# Minibinder substitutions against a bacterial thioredoxin domain-containing protein

Target, a bacterial thioredoxin domain-containing protein: MTSPVSRRRFLSRTALAATALAATGGGGLLSVLLPRPARAAPVLGKAAPDFSATDIAGRAVRLADLRGNTVVLEWTNHLCPFVMKHYGGGNMQALQRDYTGKGVVWITVVSSAEGQQGHVTPAEAQRIVDEAKAAPTHKILDPKGTIGRAYAAKTTPHMFVIDPAGVLVYDGAIDDRPTARLEDLDGATSYVRAALDATLAGRPVAVPASQPYGCTIKYAKDAV

Starting binder: MTAEEKLAKKGLTSEEDKKAVKAYEKIRREHPNADIYEIYRIMMDQGFGLLFVMRFLLVVEEDQ

In silico complex, binder last:
């Protein structure tokens, strides 16, 4: 049973959407003729979409088991120039170390489909983590795009912050400099750092959303 | 601007930078239609470090 505070944060937007779907299905015939795939869209201030996976080291990861921790999801593709900016310049590794050092669970996700740019095996992914001197808590391979699509992740990087109650509190860009230029790391406003600092302090995130920038995620084509 | 000139403009003139320029220019001649990730893969196979290749390609491929 969710806490009363969690319920108030999530109330009615999801229920209103479900009510709208029922209304558009007036008469069972219309519902039969217009089937839509059910997919939870992420909603700021509501429960983040759940997931279960095995990380590249063989460890089970379930979002519901991470309650009590602040969680970051970082969508990544090591061949994307925007990702190269943040790893090549050391910014992403610094964020990972700073916040895992404060107890944040940092999860990187690769949603590149098999045969697409950025697709890796677990062994290749581990080599990339080691050679980049990266410090995520987990790295998850999502080649079917199940997790990525549940979060409506669009680009690499695309950043999400989830609070200890499992509530999505940030969805957007890593920072305010939508370029692949190393020099633009200097003086950038880090949206992710601001969101994490606020969440760790128990305060609302001042900028809870922004337009993500990066390479388009190379999702698998949907099954026929 | 050449790859060497782009690197020099950012103060990147080490022996490893010069070796990487030579390798990169050879890759461009031999694979003129290669995209950035094919070039990345070839440079990695030649033994350049991952973080080095990320920074290198970001600089030399800036306008491409």
């Amino acid at each position: 049973m969710t806490s009363p505070v969690s319920r108030r944060r999530f109330l009615s937007r999801t229920a209103l959407a479900a009510t709208a779907l029922a209304a558009t299905g007036g008469g069972g015939l219309l519902s039969v003729l217009l089937p839509r795939p059910a997919r939870a869209a992420p909603v700021l201030g509501k429960a983040a979409p759940d997931f279960s996976a095995t990380d590249i080291a063989g460890r089970a990861v379930r979002l519901a088991d991470l309650r009590g921790n602040t969680v970051v999801l970082e969508w990544t593709n090591h061949l994307c120039p925007f990702v190269m900016k943040h790893y090549g310049g050391g910014n992403m590794q610094a964020l990972q170390r700073d916040y895992t050092g404060k107890g944040v669970v940092w999860i990187t996700v690769v949603s590149s489909a098999e045969g697409q740019q950025g697709h890796v095996t677990p062994a290749e992914a581990q080599r990339i983590v080691d050679e980049a001197k990266a410090a995520p808590t987990h790295k998850i391979l999502d080649p079917k795009g199940t997790i990525g699509r549940a979060y409506a992740a669009k680009t690499t990087p695309h950043m999400f912050v989830i609070d200890p109650a499992g509530v999505l509190v940030y969805d957007g860009a890593i920072d305010d400099r939508p370029t692949a230029r190393l020099e633009d790391l200097d003086g950038a406003t880090s949206y992710v750092r601001a969101a994490l600092d606020a969440t760790l302090a128990g305060r609302p995130v001042a900028v809870p959303a922004s337009q993500p920038y990066g390479c388009t995620i190379k999702y698998a084509k949907d099954a026929v | 601007m050449t790859a060497e000139e782009k690197l020099a403009k950012k103060g990147l003139t080490s022996e490893e930078d010069k070796k990487a320029v030579k390798a990169y220019e050879k890759i461009r001649r031999e694979h003129p239609n290669a995209d950035i990730y094919e070039i990345y893969r070839i440079m990695m196979d030649q033994g350049f470090g991952l973080l080095f290749v990320m920074r290198f390609l970001l600089v030399v491929e800036e306008d491409q």

Nothing here rests on binding measurements; every structure and outcome was predicted.

## 1. Leu51→Gln

On a quick pass, Leu51→Gln in the binder's fourth helix seemed to hurt predicted binding. Leucine had rested against target Ala132, whereas the glutamine candidate could not be placed reliably. A polar amide probably suited that small nonpolar patch poorly. The starting binder remained the template, meaning the best design so far, on which the next candidate was built.

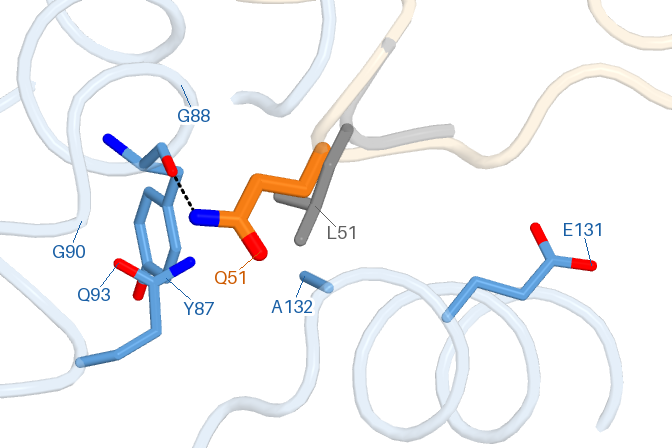
Binder Leu51→Gln near target Tyr87, Gln93 and Ala132, with the old side chain in gray, the new one in orange and target residues in blue. Each close-up shows one of several predicted models, with close polar atoms joined by dashes; the text goes by what most predictions agree on, which may be fewer bonds.

## 2. Leu58→Met

With Leu58→Met, the binder's predicted hold on the target became looser than the template's. From helix 4, leucine had nestled among target Pro81, Met84, Lys85, Ala180 and Leu182. Methionine yielded no trustworthy complex to inspect, but its longer, more flexible chain may have fitted this pocket less well.

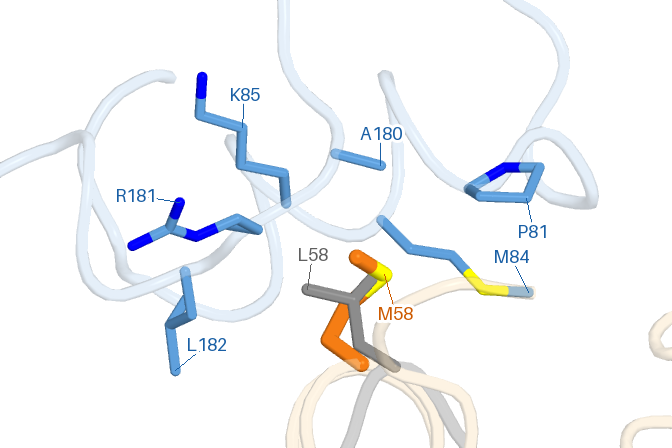
Binder Leu58→Met among target Pro81, Met84, Lys85 and Leu182.

## 3. Met44→Lys

The Met44→Lys substitution seemed to help predicted binding. In helix 3, methionine had only grazed target Glu131, while lysine formed a salt bridge with it. Ending a similarly long chain with a positive charge probably turned a marginal contact into a useful one. This candidate became the template.

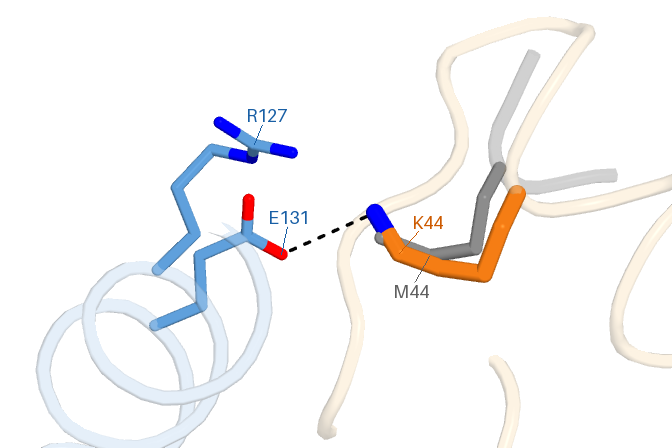
Binder Met44→Lys beside target Arg127 and Glu131.

## 4. Leu58→Ile

Computed ranking placed Leu58→Ile about level with the template, which was kept. Isoleucine preserved the contacts with target Pro81, Met84 and Leu182 but lost Lys85. Elsewhere, binder Glu62 gained a salt bridge to target Arg181, and binder Tyr37 lost a hydrogen bond to target Gln117. The pocket apparently accepted another aliphatic residue of leucine's size.

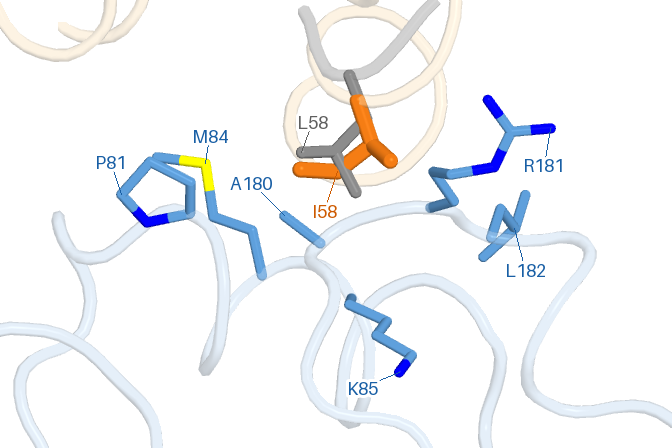
Binder Leu58→Ile with target Pro81, Met84, Lys85, Arg181 and Leu182.

## 5. Arg41→Ile

Following Arg41→Ile, predicted binding was greatly enhanced over the template's. Arginine had made no lasting contact from this helix 3 position, whereas isoleucine settled against Leu79 in a target loop. Covering that nonpolar side chain was the likely benefit. The binder also gained the Glu62 salt bridge and lost the Tyr37 hydrogen bond, but the same exchange had accompanied no improvement in the previous candidate. Ile41 joined Lys44 in the template.

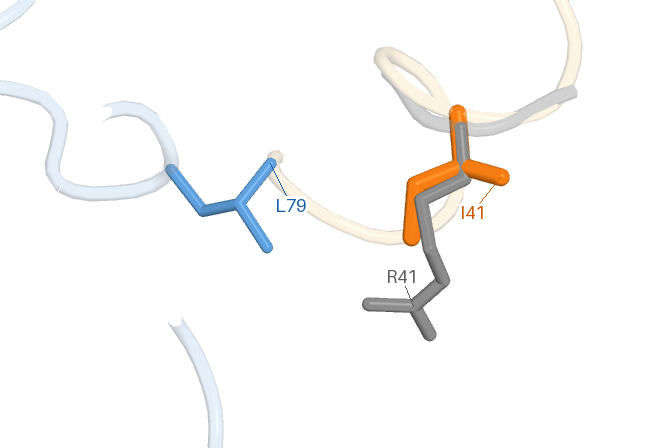
Binder Arg41→Ile next to target Leu79.

## 6. Lys10→Arg

At first look, Lys10→Arg in helix 1 seemed neutral for predicted binding. Both residues formed a salt bridge with target Glu183, suggesting that either positive group would serve. Binder Glu62 no longer sat close to the like charge of Glu183, but this brought no evident advantage, and the template kept lysine.

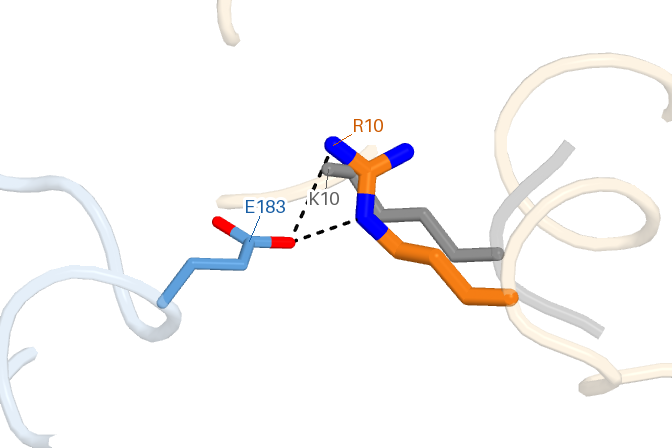
Binder Lys10→Arg next to target Glu183.

## 7. Leu58→Phe

Leu58→Phe left the binder's modelled hold far looser than the template's. Leucine had fitted between target Pro81, Met84, Lys85 and Leu182, and with phenylalanine no dependable binding arrangement emerged. The rigid ring was probably too bulky for the site, despite being hydrophobic.

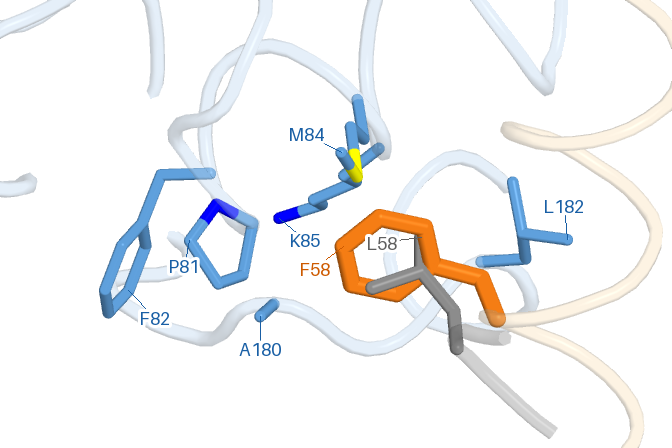
Binder Leu58→Phe among target Pro81, Phe82, Met84, Lys85 and Leu182.

## 8. Met54→Ile

The Met54→Ile substitution in helix 4 seemed to hurt predicted binding severely. The template's methionine lay against target His78, Met84 and Gly88, while the candidate's position on the target was uncertain. Isoleucine branches right next to the backbone, so it may have put bulk where the interface had little room.

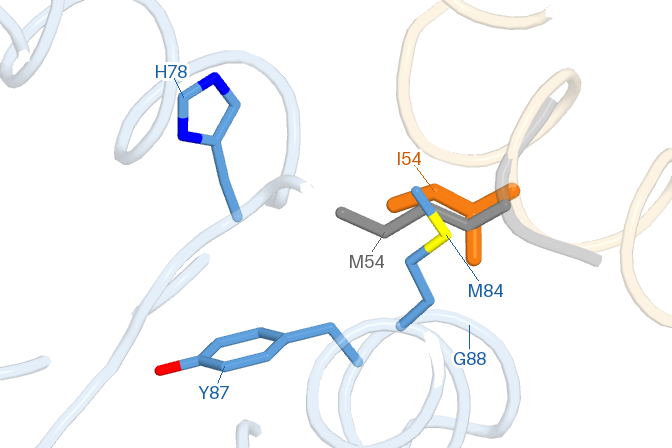
Binder Met54→Ile with target His78, Met84, Tyr87 and Gly88.

## 9. Met54→Phe

The prediction put Met54→Phe below the template. Phenylalanine retained methionine's contacts with target His78, Met84 and Gly88 and added Tyr87, so the contacts alone did not explain the decline. Crowding was a possible cause, as it had been with isoleucine.

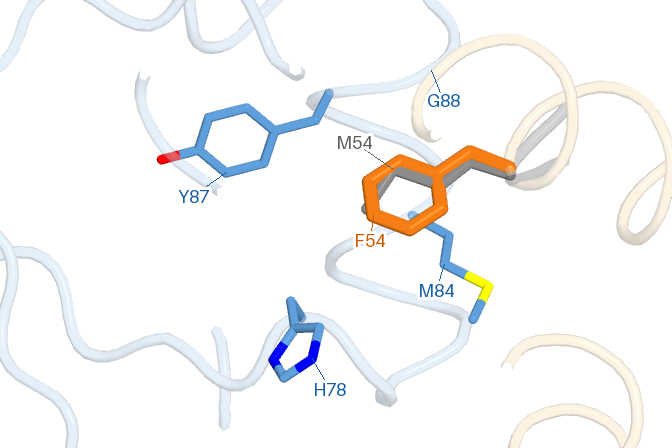
Binder Met54→Phe with target His78, Met84, Tyr87 and Gly88.

## 10. Tyr37→Pro

After Tyr37→Pro, binding was predicted to be stronger than the template's. Tyrosine had touched target Leu79 and Gln117. Proline kept only Leu79, while neighboring binder Ile36 gained a contact with target Met84. Proline is often well tolerated near the start of a helix, and here it may have steadied helix 3 against the target. It was carried forward with Ile41 and Lys44.

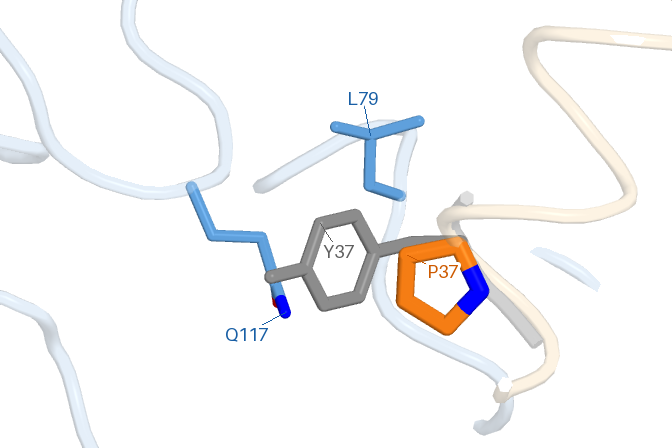
Binder Tyr37→Pro beside target Leu79 and Gln117.

## 11. Leu51→Pro

A quick assessment of Leu51→Pro indicated weaker predicted binding. The template's leucine reached target Tyr87 and Ala132, but proline reached only Ala132. Binder Arg55 also lost its hydrogen bond to the backbone of target Gly88. Together with the glutamine result, this suggested that position 51 needed both nonpolar character and reach, although proline may also have distorted helix 4.

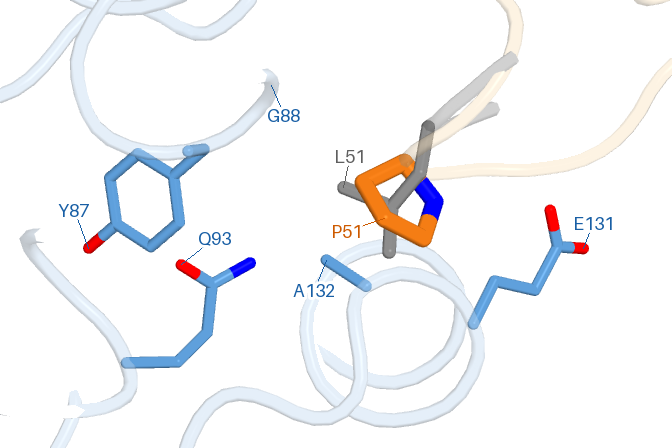
Binder Leu51→Pro near target Tyr87, Gly88 and Ala132.

## 12. Leu58→Phe

When Leu58→Phe was made on the template carrying Pro37, the predicted hold was again far looser. The ring met target Lys85, Arg181 and Leu182, giving up leucine's contacts with Pro81 and Met84. Binder Leu51 shifted from target Tyr87 to Lys133, and binder Arg55 parted from target Leu182. These changes suggested that the ring failed to seat in the pocket and displaced helix 4.

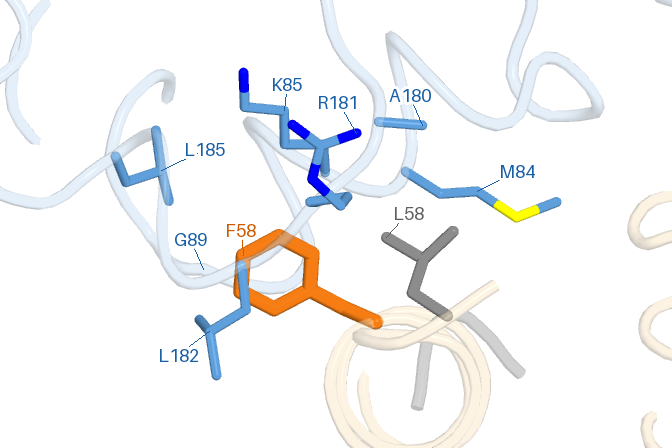
Binder Leu58→Phe among target Met84, Lys85, Arg181 and Leu182.

## 13. Leu58→Glu

The Leu58→Glu substitution appeared to do great harm to predicted binding. Glutamate stayed against target Met84 and Lys85 but lost Pro81 and Leu182, and it formed no salt bridge with the lysine. The template's contact between binder Leu51 and target Tyr87 disappeared, as did the hydrogen bond from binder Arg55 to target Gly88. Placing a charge in this largely nonpolar pocket was probably costly.

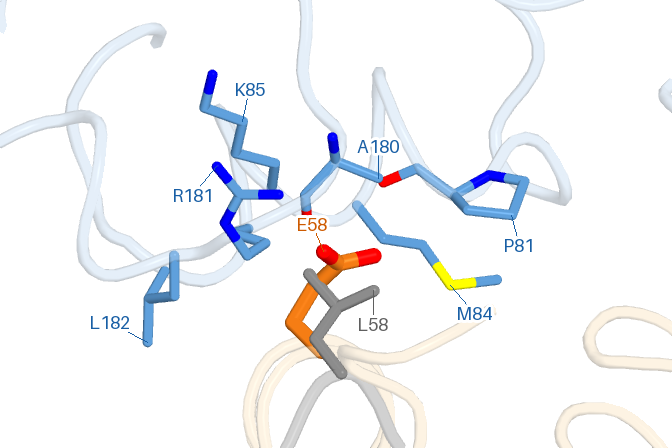
Binder Leu58→Glu among target Pro81, Met84, Lys85 and Leu182.

## 14. Met54→Ser

Modelling ranked Met54→Ser roughly even with the template, which retained methionine. Serine kept the contact with target Met84 and lost the one with His78. Since a small polar residue was tolerated, the earlier losses with isoleucine and phenylalanine more plausibly reflected awkward shape than a strict need for methionine.

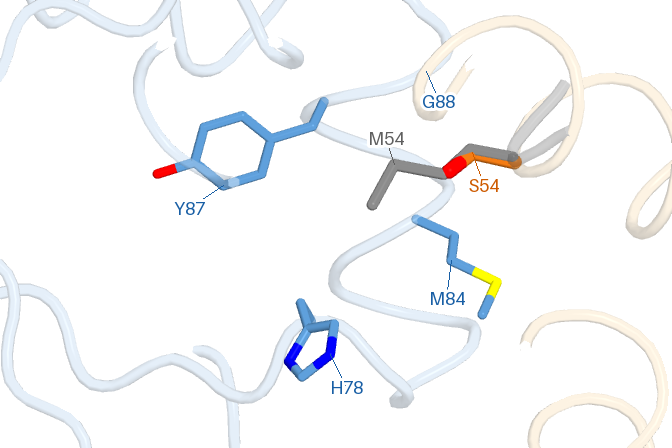
Binder Met54→Ser with target His78, Met84, Tyr87 and Gly88.

## 15. Val59→Ala

Following Val59→Ala in helix 4, predicted binding was reduced relative to the template. Valine had only brushed target Leu182, and alanine made no persistent contact. Binder Met54 also lost touch with target His78. Valine may have helped position the helix, mattering more than its slight direct contact implied.

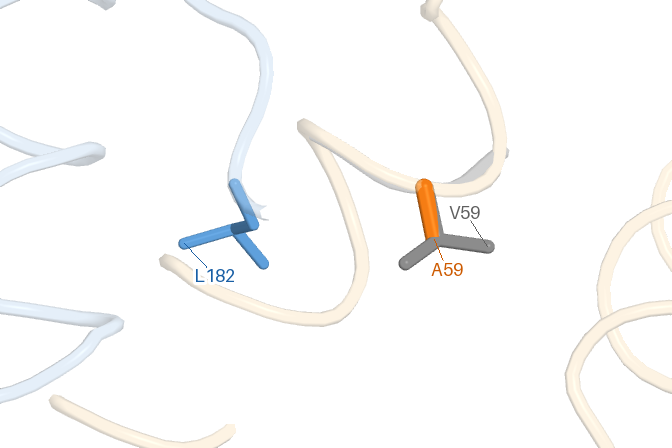
Binder Val59→Ala near target Leu182.

## 16. Arg55→Tyr

On a quick pass, Arg55→Tyr seemed to leave predicted binding about unchanged. Like arginine, tyrosine lay against target Gly88 and Leu182, but it lacked the hydrogen bond to the Gly88 backbone. That bond was apparently dispensable, or the ring's packing compensated for it. The template kept arginine.

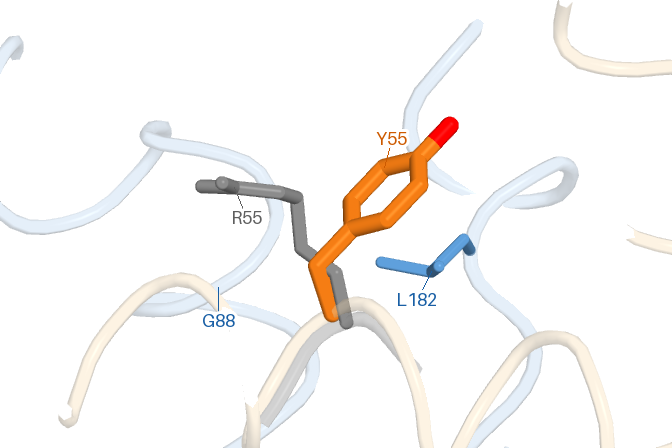
Binder Arg55→Tyr beside target Gly88 and Leu182.

## The final design and what the predictions favored

The best design overall combined Tyr37→Pro, Arg41→Ile and Met44→Lys. It ranked far above the starting binder, and its interface was predicted with confidence.

Final binder: MTAEEKLAKKGLTSEEDKKAVKAYEKIRREHPNADIPEIYIIMKDQGFGLLFVMRFLLVVEEDQ

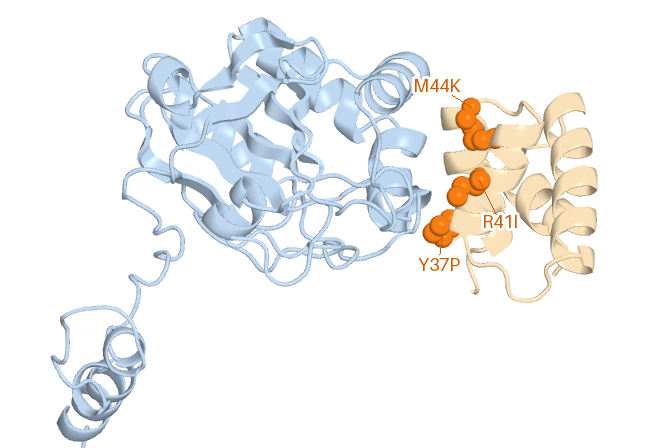
The whole final complex, with the target in pale blue, the binder in pale orange and the side chains that differ from the start as orange spheres.

Binder helices 3 and 4 carried most of the modelled interface. On helix 3, the predictions favored nonpolar cover for target Leu79, supplied by binder Pro37, Tyr40 and Ile41, with Ile41 bringing the largest gain. Binder Ile36 and Tyr40 extended this surface to target Met84.

On helix 4, they favored leucine or isoleucine at position 58, facing target Pro81, Met84 and Leu182. They also favored keeping binder Leu51, against target Tyr87 and Ala132, and binder Val59. Position 54 accepted methionine or serine, and position 55 arginine or tyrosine. Binder Leu50 contacted target Ile128, Glu131 and Ala132 but was never varied.

Around this core, the predictions favored complementary charges, most clearly binder Lys44 opposite target Glu131. Either lysine or arginine at binder position 10 paired with target Glu183, and binder Glu62 paired with target Arg181, though that bridge showed no benefit of its own. The substitutions to avoid, by these predictions, were methionine and especially phenylalanine or glutamate at 58, isoleucine or phenylalanine at 54, glutamine or proline at 51, and alanine at 59.